# Substitutions in a minibinder against a LuxR-family regulator

The target was a LuxR C-terminal-related transcriptional regulator from Actinomycetes.

Target sequence: MLDALLSNIRKPPSALLDNLSAQDLQLWTLLATGMETGDIAHRMLVSERTAKRMVAALLHKLGVSNRIAAAALAGRYRLLDDVAEPGRIS

Starting binder: SEEARRTMRFFRQSYEALMEILERSPVSSEADRRIRELGRRTRRELERGREEGLLEIASLLREMAIELYRATGGNELAEDFAYTMESYRRRLQ

Predicted structure:
Amino acid sequence: MLDALLSNIRKPPSALLDNLSAQDLQLWTLLATGMETGDIAHRMLVSERTAKRMVAALLHKLGVSNRIAAAALAGRYRLLDDVAEPGRIS
Amino acid sequence: SEEARRTMRFFRQSYEALMEILERSPVSSEADRRIRELGRRTRRELERGREEGLLEIASLLREMAIELYRATGGNELAEDFAYTMESYRRRLQ
């Protein structure tokens, strides 16, 4: 397993996370897991139009141009790592 | 499972995004060849679509992202993908 580059990749500053609401973080996590806008709308109990608007607003806050870029950025902020750790489940 | 299907879809989209970065970026012929070879292996596993293949796909996408990051002199999206695919690798082990 060749991981040498990842040991040199810097974490982005956490200030971005400080500007996100709990709803923003929920939405970002759903996008990062590959959830489609219709499924997001169902999960968050909003219309598809509202979900699209929420996604657009989130992309703007994250400074990325599309949902795939937002999902890729999630790994940098380690949003997905916490789901896998046993000690984090309560 | 539903989660595995969503993950496979995200990995396919990630593959396409990484290949788009390669197409838009001036890289050495050697880097281009290495990344395209990883891409062919990745596409084959994506086409098989088996849940058992998710760990290998995540590993291949991570390697593509790292090579692309190096070849482009630090493309930020490639860096993001490298981090994200490492996170998936750890979860899938």
């Amino acid at each position: 397993m060749l991981d040498a580059l990842l040991s040199n990749i810097r974490k982005p500053p956490s200030a971005l996370l400080d500007n996100l609401s709990a709803q923003d973080l929920q939405l970002w996590t759903l996008l990062a897991t590959g959830m489609e806008t219709g499924d997001i709308a169902h999960r968050m109990l909003v219309s598809e139009r509202t979900a699209k608007r929420m996604v657009a607003a989130l992309l703007h806050k994250l400074g990325v141009s599309n949902r795939i870029a937002a999902a890729a950025l999630a790994g940098r902020y380690r949003l997905l790592d916490d789901v896998a750790e046993p000690g984090r489940i309560s | 499972s539903e989660e595995a299907r969503r993950t496979m879809r995200f990995f396919r989209q990630s593959y396409e995004a990484l290949m788009e970065i390669l197409e838009r970026s001036p890289v050495s012929s050697e880097a281009d060849r290495r990344i395209r070879e990883l891409g062919r292996r990745t596409r084959r596993e994506l086409e098989r679509g088996r849940e058992e293949g998710l760990l290998e796909i995540a590993s291949l996408l991570r390697e593509m992202a790292i090579e692309l990051y190096r070849a482009t002199g630090g493309n930020e999206l490639a860096e993001d993908f490298a981090y994200t695919m490492e996170s998936y690798r750890r979860r899938l082990q």

All structures and binding outcomes here were computed, not measured.

## Binder helices 3 and 4

The first candidate was I66V, where the binder's helix 3 grazed target L2, L5 and L6. Predicted binding was essentially unaffected, so the starting design remained the parent sequence. The smaller valine packed on target L2 and L5, while binder S87 lost its hydrogen bond to target D81.

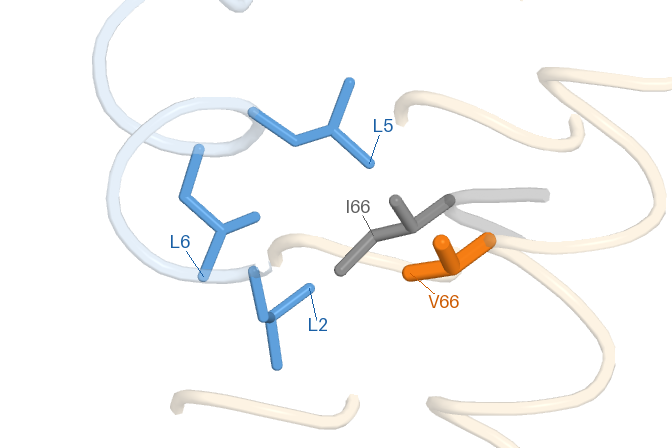
I66V beside target L2, L5 and L6, with the old side chain gray, the new one orange and target residues blue. Only one of the repeated predictions is pictured each time, with dashes for its possible hydrogen bonds; some don't hold up in repeat predictions, and the text doesn't count them.

R70E/F81V/E86D altered an arginine resting on target L5, a phenylalanine covering target I68 and A72, and a glutamate touching target L6 near the like-charged D3. The modelled hold became far looser. No reliable pose emerged, leaving the cause unassigned.

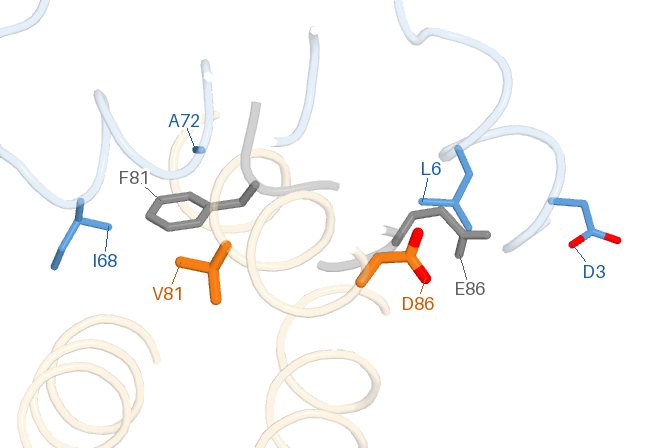
F81V and E86D with target D3, L6, I68 and A72.

R70A/F81I/S87Y revisited binder positions 70 and 81 and replaced a serine that touched target L80 and hydrogen-bonded to target D81. It was predicted to underperform the parent sequence badly. Its placement was again uncertain; a β-branched isoleucine may have been a poor stand-in for a flat ring.

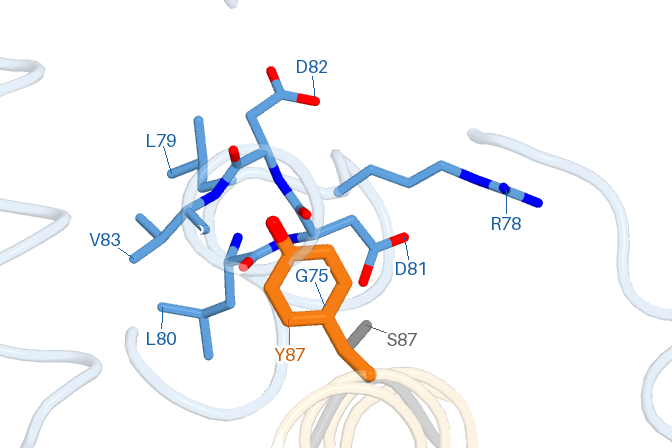
S87Y overlaid on the earlier pose, near target R78, L79, L80, D81 and D82.

R62Y/F81I combined that isoleucine with replacement of an arginine that formed a salt bridge with target D3 and packed on target L6. Predicted binding suffered severely. Without a dependable pose, losing the charge could not be separated from losing the ring.

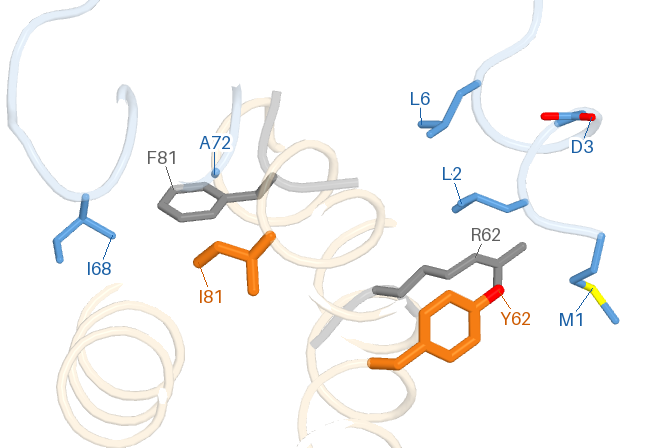
R62Y and F81I with target L2, D3, L6, I68 and A72.

E63L/F81Y changed a glutamate brushing target L2 and added a hydroxyl to the ring over target I68 and A72. The expected hold was much weaker. The binder found no convincing position, perhaps because a hydroxyl is costly to bury against nonpolar side chains.

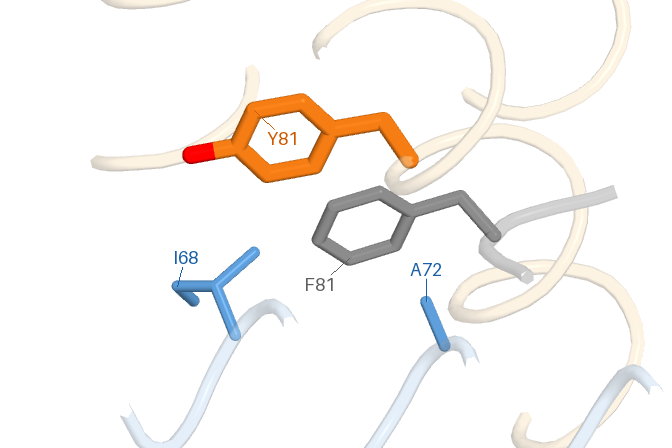
F81Y with target I68 and A72.

R62E/F81R reversed the charge facing target D3 and put a charge where the ring met target I68 and A72. This candidate fell far below the parent sequence in prediction, also without a trustworthy pose. Every replacement of binder F81 had shared that fate, suggesting the patch needed phenylalanine, although none was tested alone.

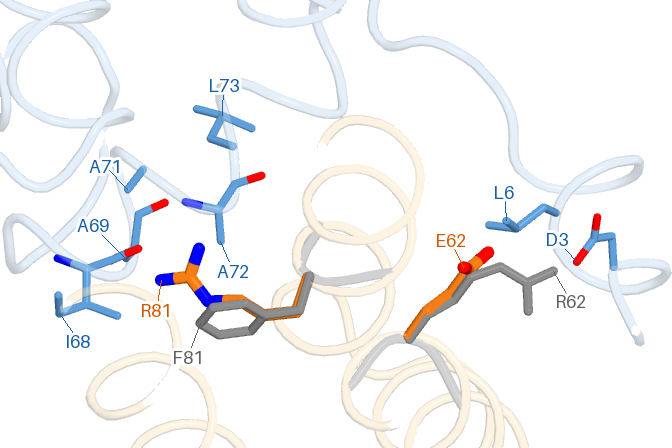
R62E and F81R overlaid on the earlier pose, with target D3, L6, I68, A69 and A72.

## Binder helix 1 and the face of helix 4

F10V/D80N/S87Y replaced a helix 1 ring on target A71, an aspartate that packed on target A72 and L73 and paired with R76, and the serine beside target L80 and D81. Predicted binding improved greatly, and this became the parent sequence.

The pose shifted. Binder V10 only skimmed target A32, T33, G34 and I68. Binder N80 kept its packing and exchanged the salt bridge for a hydrogen bond to target R76. Binder Y87 lay on target R78, L79 and D82, while binder Y83 gained target L5 and L79. Shrinking one side chain and enlarging another may have reseated the helices, but no single substitution could be credited.

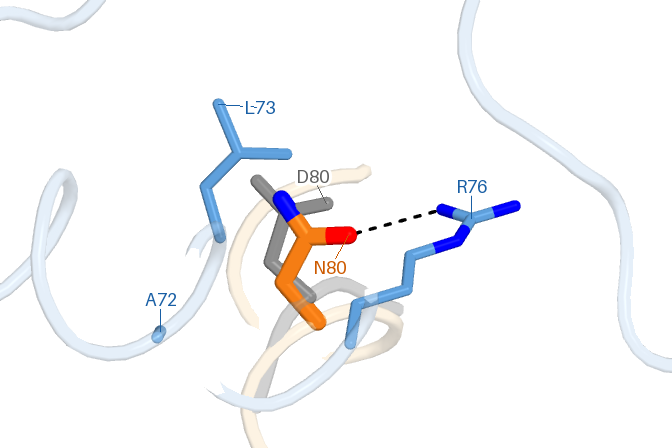
D80N with target A72, L73 and R76.

In F11L/S14Q/T84L, the phenylalanine had no steady target contact and the serine grazed target I68. The threonine packed on target A72 and G75 and hydrogen-bonded to the backbone of target A72 and R76. The computed hold loosened sharply. The pose moved, binder L84 packed on target A71, A72 and G75 without those hydrogen bonds, and binder E79 lost a salt bridge to target R10. Binder L11 still made no steady contact, and Q14 still only grazed the target.

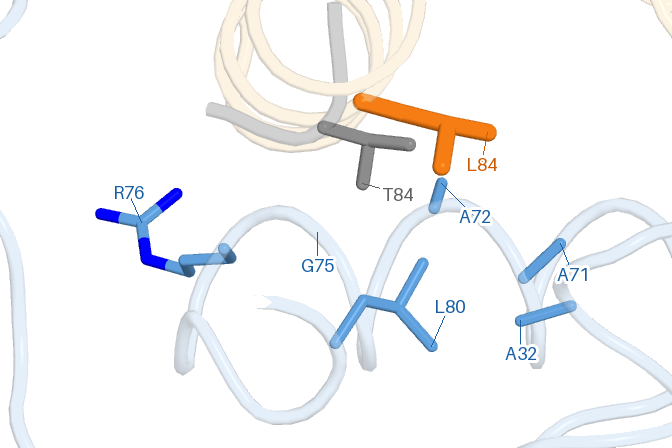
T84L with target A71, A72, G75 and R76.

E56P/T84L paired the same threonine replacement with a change to a helix 3 glutamate that had no steady target contact. It outperformed the parent sequence in prediction and took its place. Binder P56 stayed clear of the target, L84 again covered target A71, A72 and G75, and binder R6 gained packing on target G34 and M35. Alanines and glycine leave a shallow surface that leucine could plausibly fill. The opposite outcomes with T84L pointed to its companions, so the previous loss may have come from F11L or S14Q.

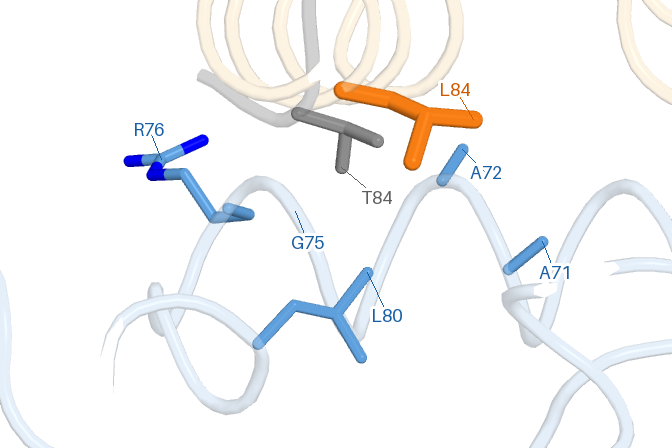
T84L against target A71, A72 and G75.

R6E/L84A/R91Q altered the arginine on target G34 and M35, the new leucine on target A71, A72 and G75, and an arginine near the like-charged target R88. Predicted binding dropped steeply, and no pose was dependable. Alanine may have left the shallow patch unfilled, while glutamate at binder position 6 would have been unwelcome near acidic target E36.

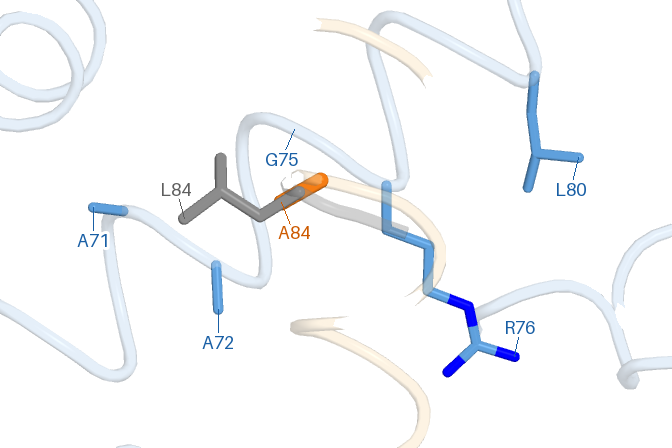
L84A with target A71, A72 and G75.

V10S/L77N made two nonpolar residues polar: the valine skimming target A32, T33, G34 and I68, and a leucine packed on target A69. The modelled grip was far looser. Binder S10 grazed only target G34 and I68, N77 had no steady contact, and binder R9 lost its hydrogen bond to the target G34 backbone. Reduced hydrophobic cover was a likely cause.

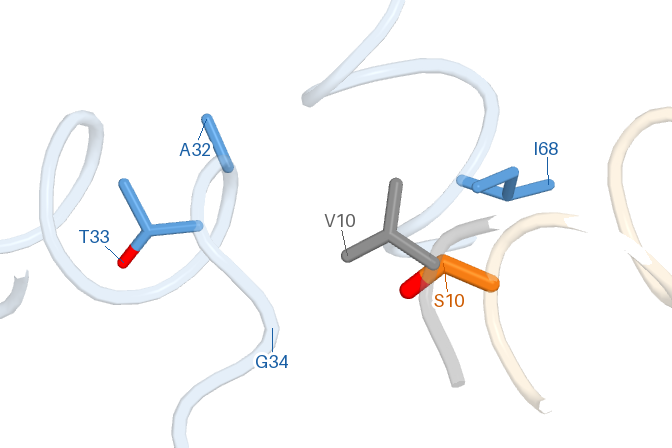
V10S with target A32, T33, G34 and I68.

## Along helix 4 and its neighbours

E86D, now alone, shortened a glutamate packed on target L6. The candidate was predicted to surpass the parent sequence and was carried forward. Aspartate kept that contact, and binder R91 no longer sat close to target R88. Eased repulsion may have helped, though the contacts explained little.

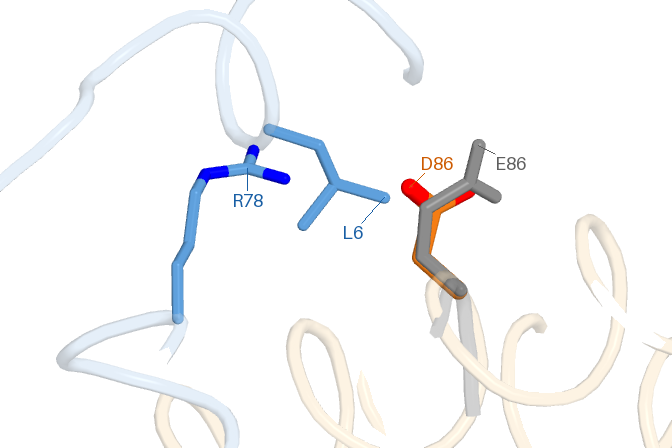
E86D with target L6 and R78.

Q13M/I66L changed residues packed on target I68 and L2, respectively. Computed binding was about the same, and the parent sequence stayed. Methionine kept the contact with target I68, and leucine reached target L6 as well as L2. As with I66V, the target's N-terminal leucines seemed indifferent to the exact aliphatic shape.

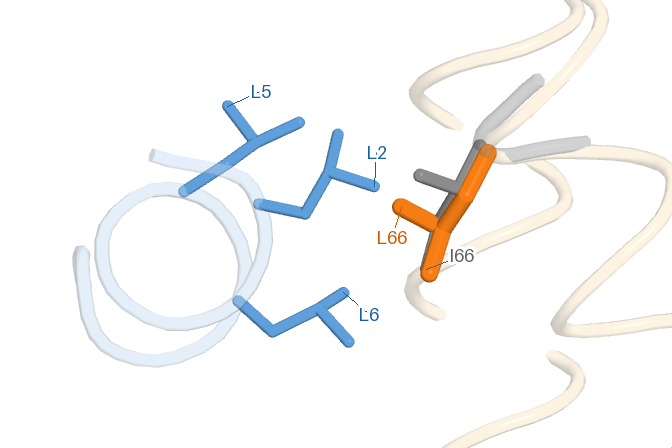
I66L with target L2, L5 and L6.

L84P replaced the helix 4 leucine covering target A71, A72 and G75. It left the predicted hold far looser, with no credible pose. Proline lacks the backbone NH that a helix needs and has little reach, so it probably disrupted both helix and packing.

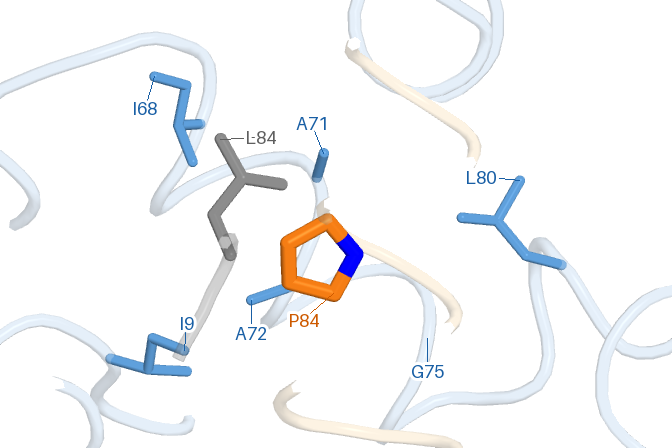
L84P with target A71, A72, G75 and L80.

E2Q/Y83T neutralized a glutamate near acidic target D39 and replaced a tyrosine that packed on target L6, G75, R76 and R78 and hydrogen-bonded to the backbone of target L5 and N8. It lagged far behind the parent sequence in prediction. Binder Q2 only brushed target D39. Threonine touched target I9 and R76 and bonded to the backbone of target G75 and R76, but seemed too short to bridge to the N-terminal helix.

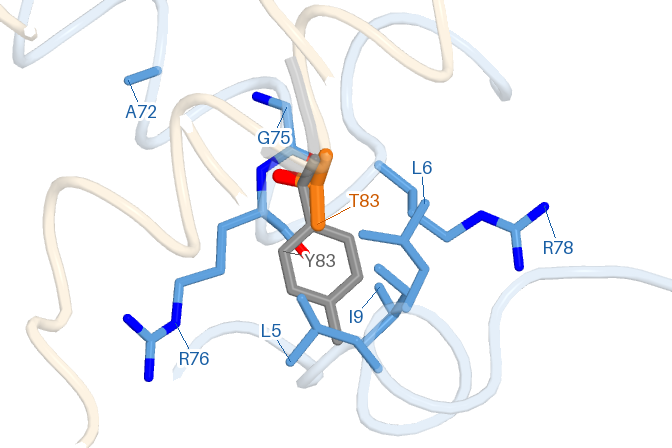
Y83T with target L5, L6, I9, G75 and R76.

A17Y/R90K enlarged an alanine grazing target I68 and changed an arginine that paired with target D81 near the like-charged R78. Predicted binding suffered. Tyrosine packed on target N66, I68 and A69, but binder L77 lost target A69, possibly crowded out. Lysine lost the salt bridge and remained near target R78.

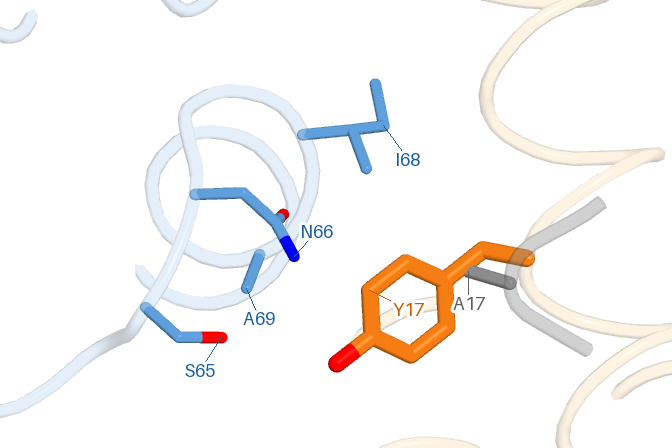
A17Y with target S65, N66, I68 and A69.

V10S/R62H changed the valine beside target A32, T33, G34 and I68 and the arginine on target D3 and L6. The expected hold slackened greatly. Histidine lost both contacts and only grazed target L2. As in the other V10S candidate, binder R9 lost its bond to target G34, hinting that valine helped position helix 1.

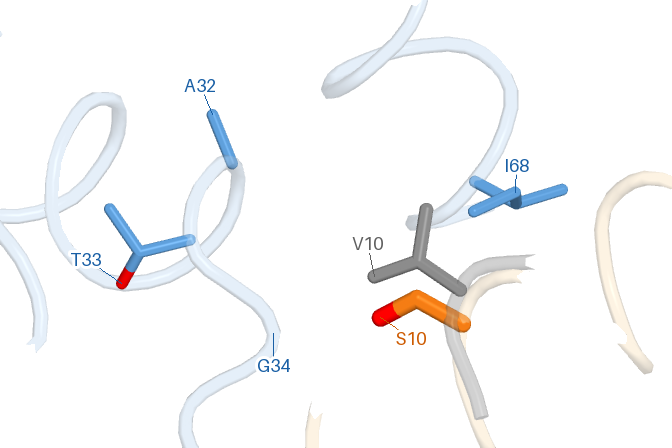
V10S near target A32, T33, G34 and I68.

Y69F/A82M/Y83T altered a tyrosine on target L5, an alanine brushing target L6, and the tyrosine spanning target L6 to G75 and R76. It was modelled as far weaker than the parent sequence. Binder F69 and M82 made no steady contact, T83 kept only a bond to the target R76 backbone, and binder R62 lost target D3 and L6. The target's N-terminal helix appeared largely released.

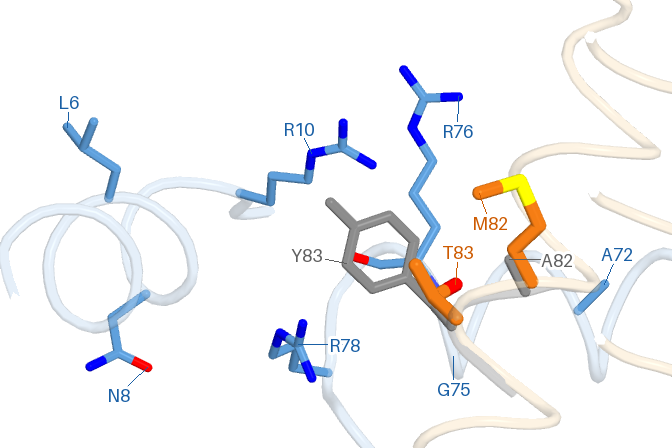
Y83T and A82M with target L6, N8, G75 and R76.

R6K/E76V changed the arginine on target G34 and M35 and a glutamate with no steady contact. Predicted binding was roughly unchanged, and the parent sequence was retained. Lysine kept target G34, and valine grazed target R76. Binder R62 lost its salt bridge to target D3, suggesting that this pairing was dispensable.

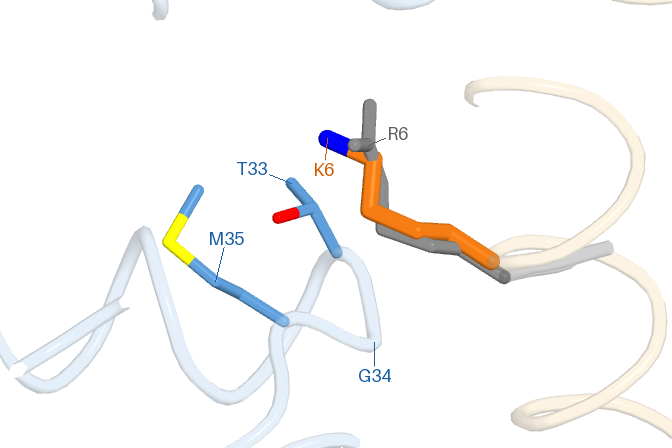
R6K with target T33, G34 and M35.

## The interface as a whole

The best design carried F10V/E56P/D80N/T84L/E86D/S87Y. It had a confidently modelled interface and was predicted to bind far better than the start.

Final binder: SEEARRTMRVFRQSYEALMEILERSPVSSEADRRIRELGRRTRRELERGREEGLLPIASLLREMAIELYRATGGNELAENFAYLMDYYRRRLQ

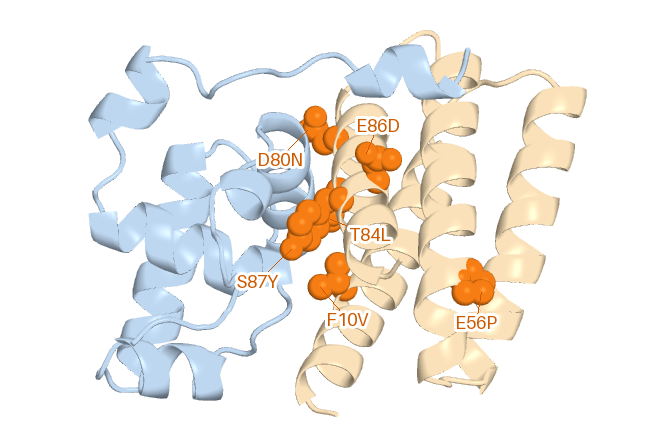
The final complex, with the target pale blue, the binder pale orange and side chains that differ from the start as orange spheres.

The predictions favored binder helix 4 lying along the target's I68–R76 helix. Phenylalanine at binder position 81 covered target I68 and A72, leucine at 84 covered A71, A72 and G75, and leucine at 77 met A69. Tyrosine at 83 bridged to the target's N-terminal helix. Neutral N80 against target R76, short D86 against L6 and aromatic Y87 against L80 completed this face, although only D86 was shown to help alone.

Around that core, the predictions favored a small hydrophobic residue at binder position 10, with binder R9 engaging target G34 and E36, and binder R90 pairing with target D81. They tolerated valine, isoleucine or leucine at binder position 66, methionine at 13 and lysine at 6.

They disfavored proline at binder position 84. On evidence from combined substitutions, they also argued against replacing binder F81 or R62, shortening Y83 or L84, making positions 10 or 77 polar, and adding bulk at 17.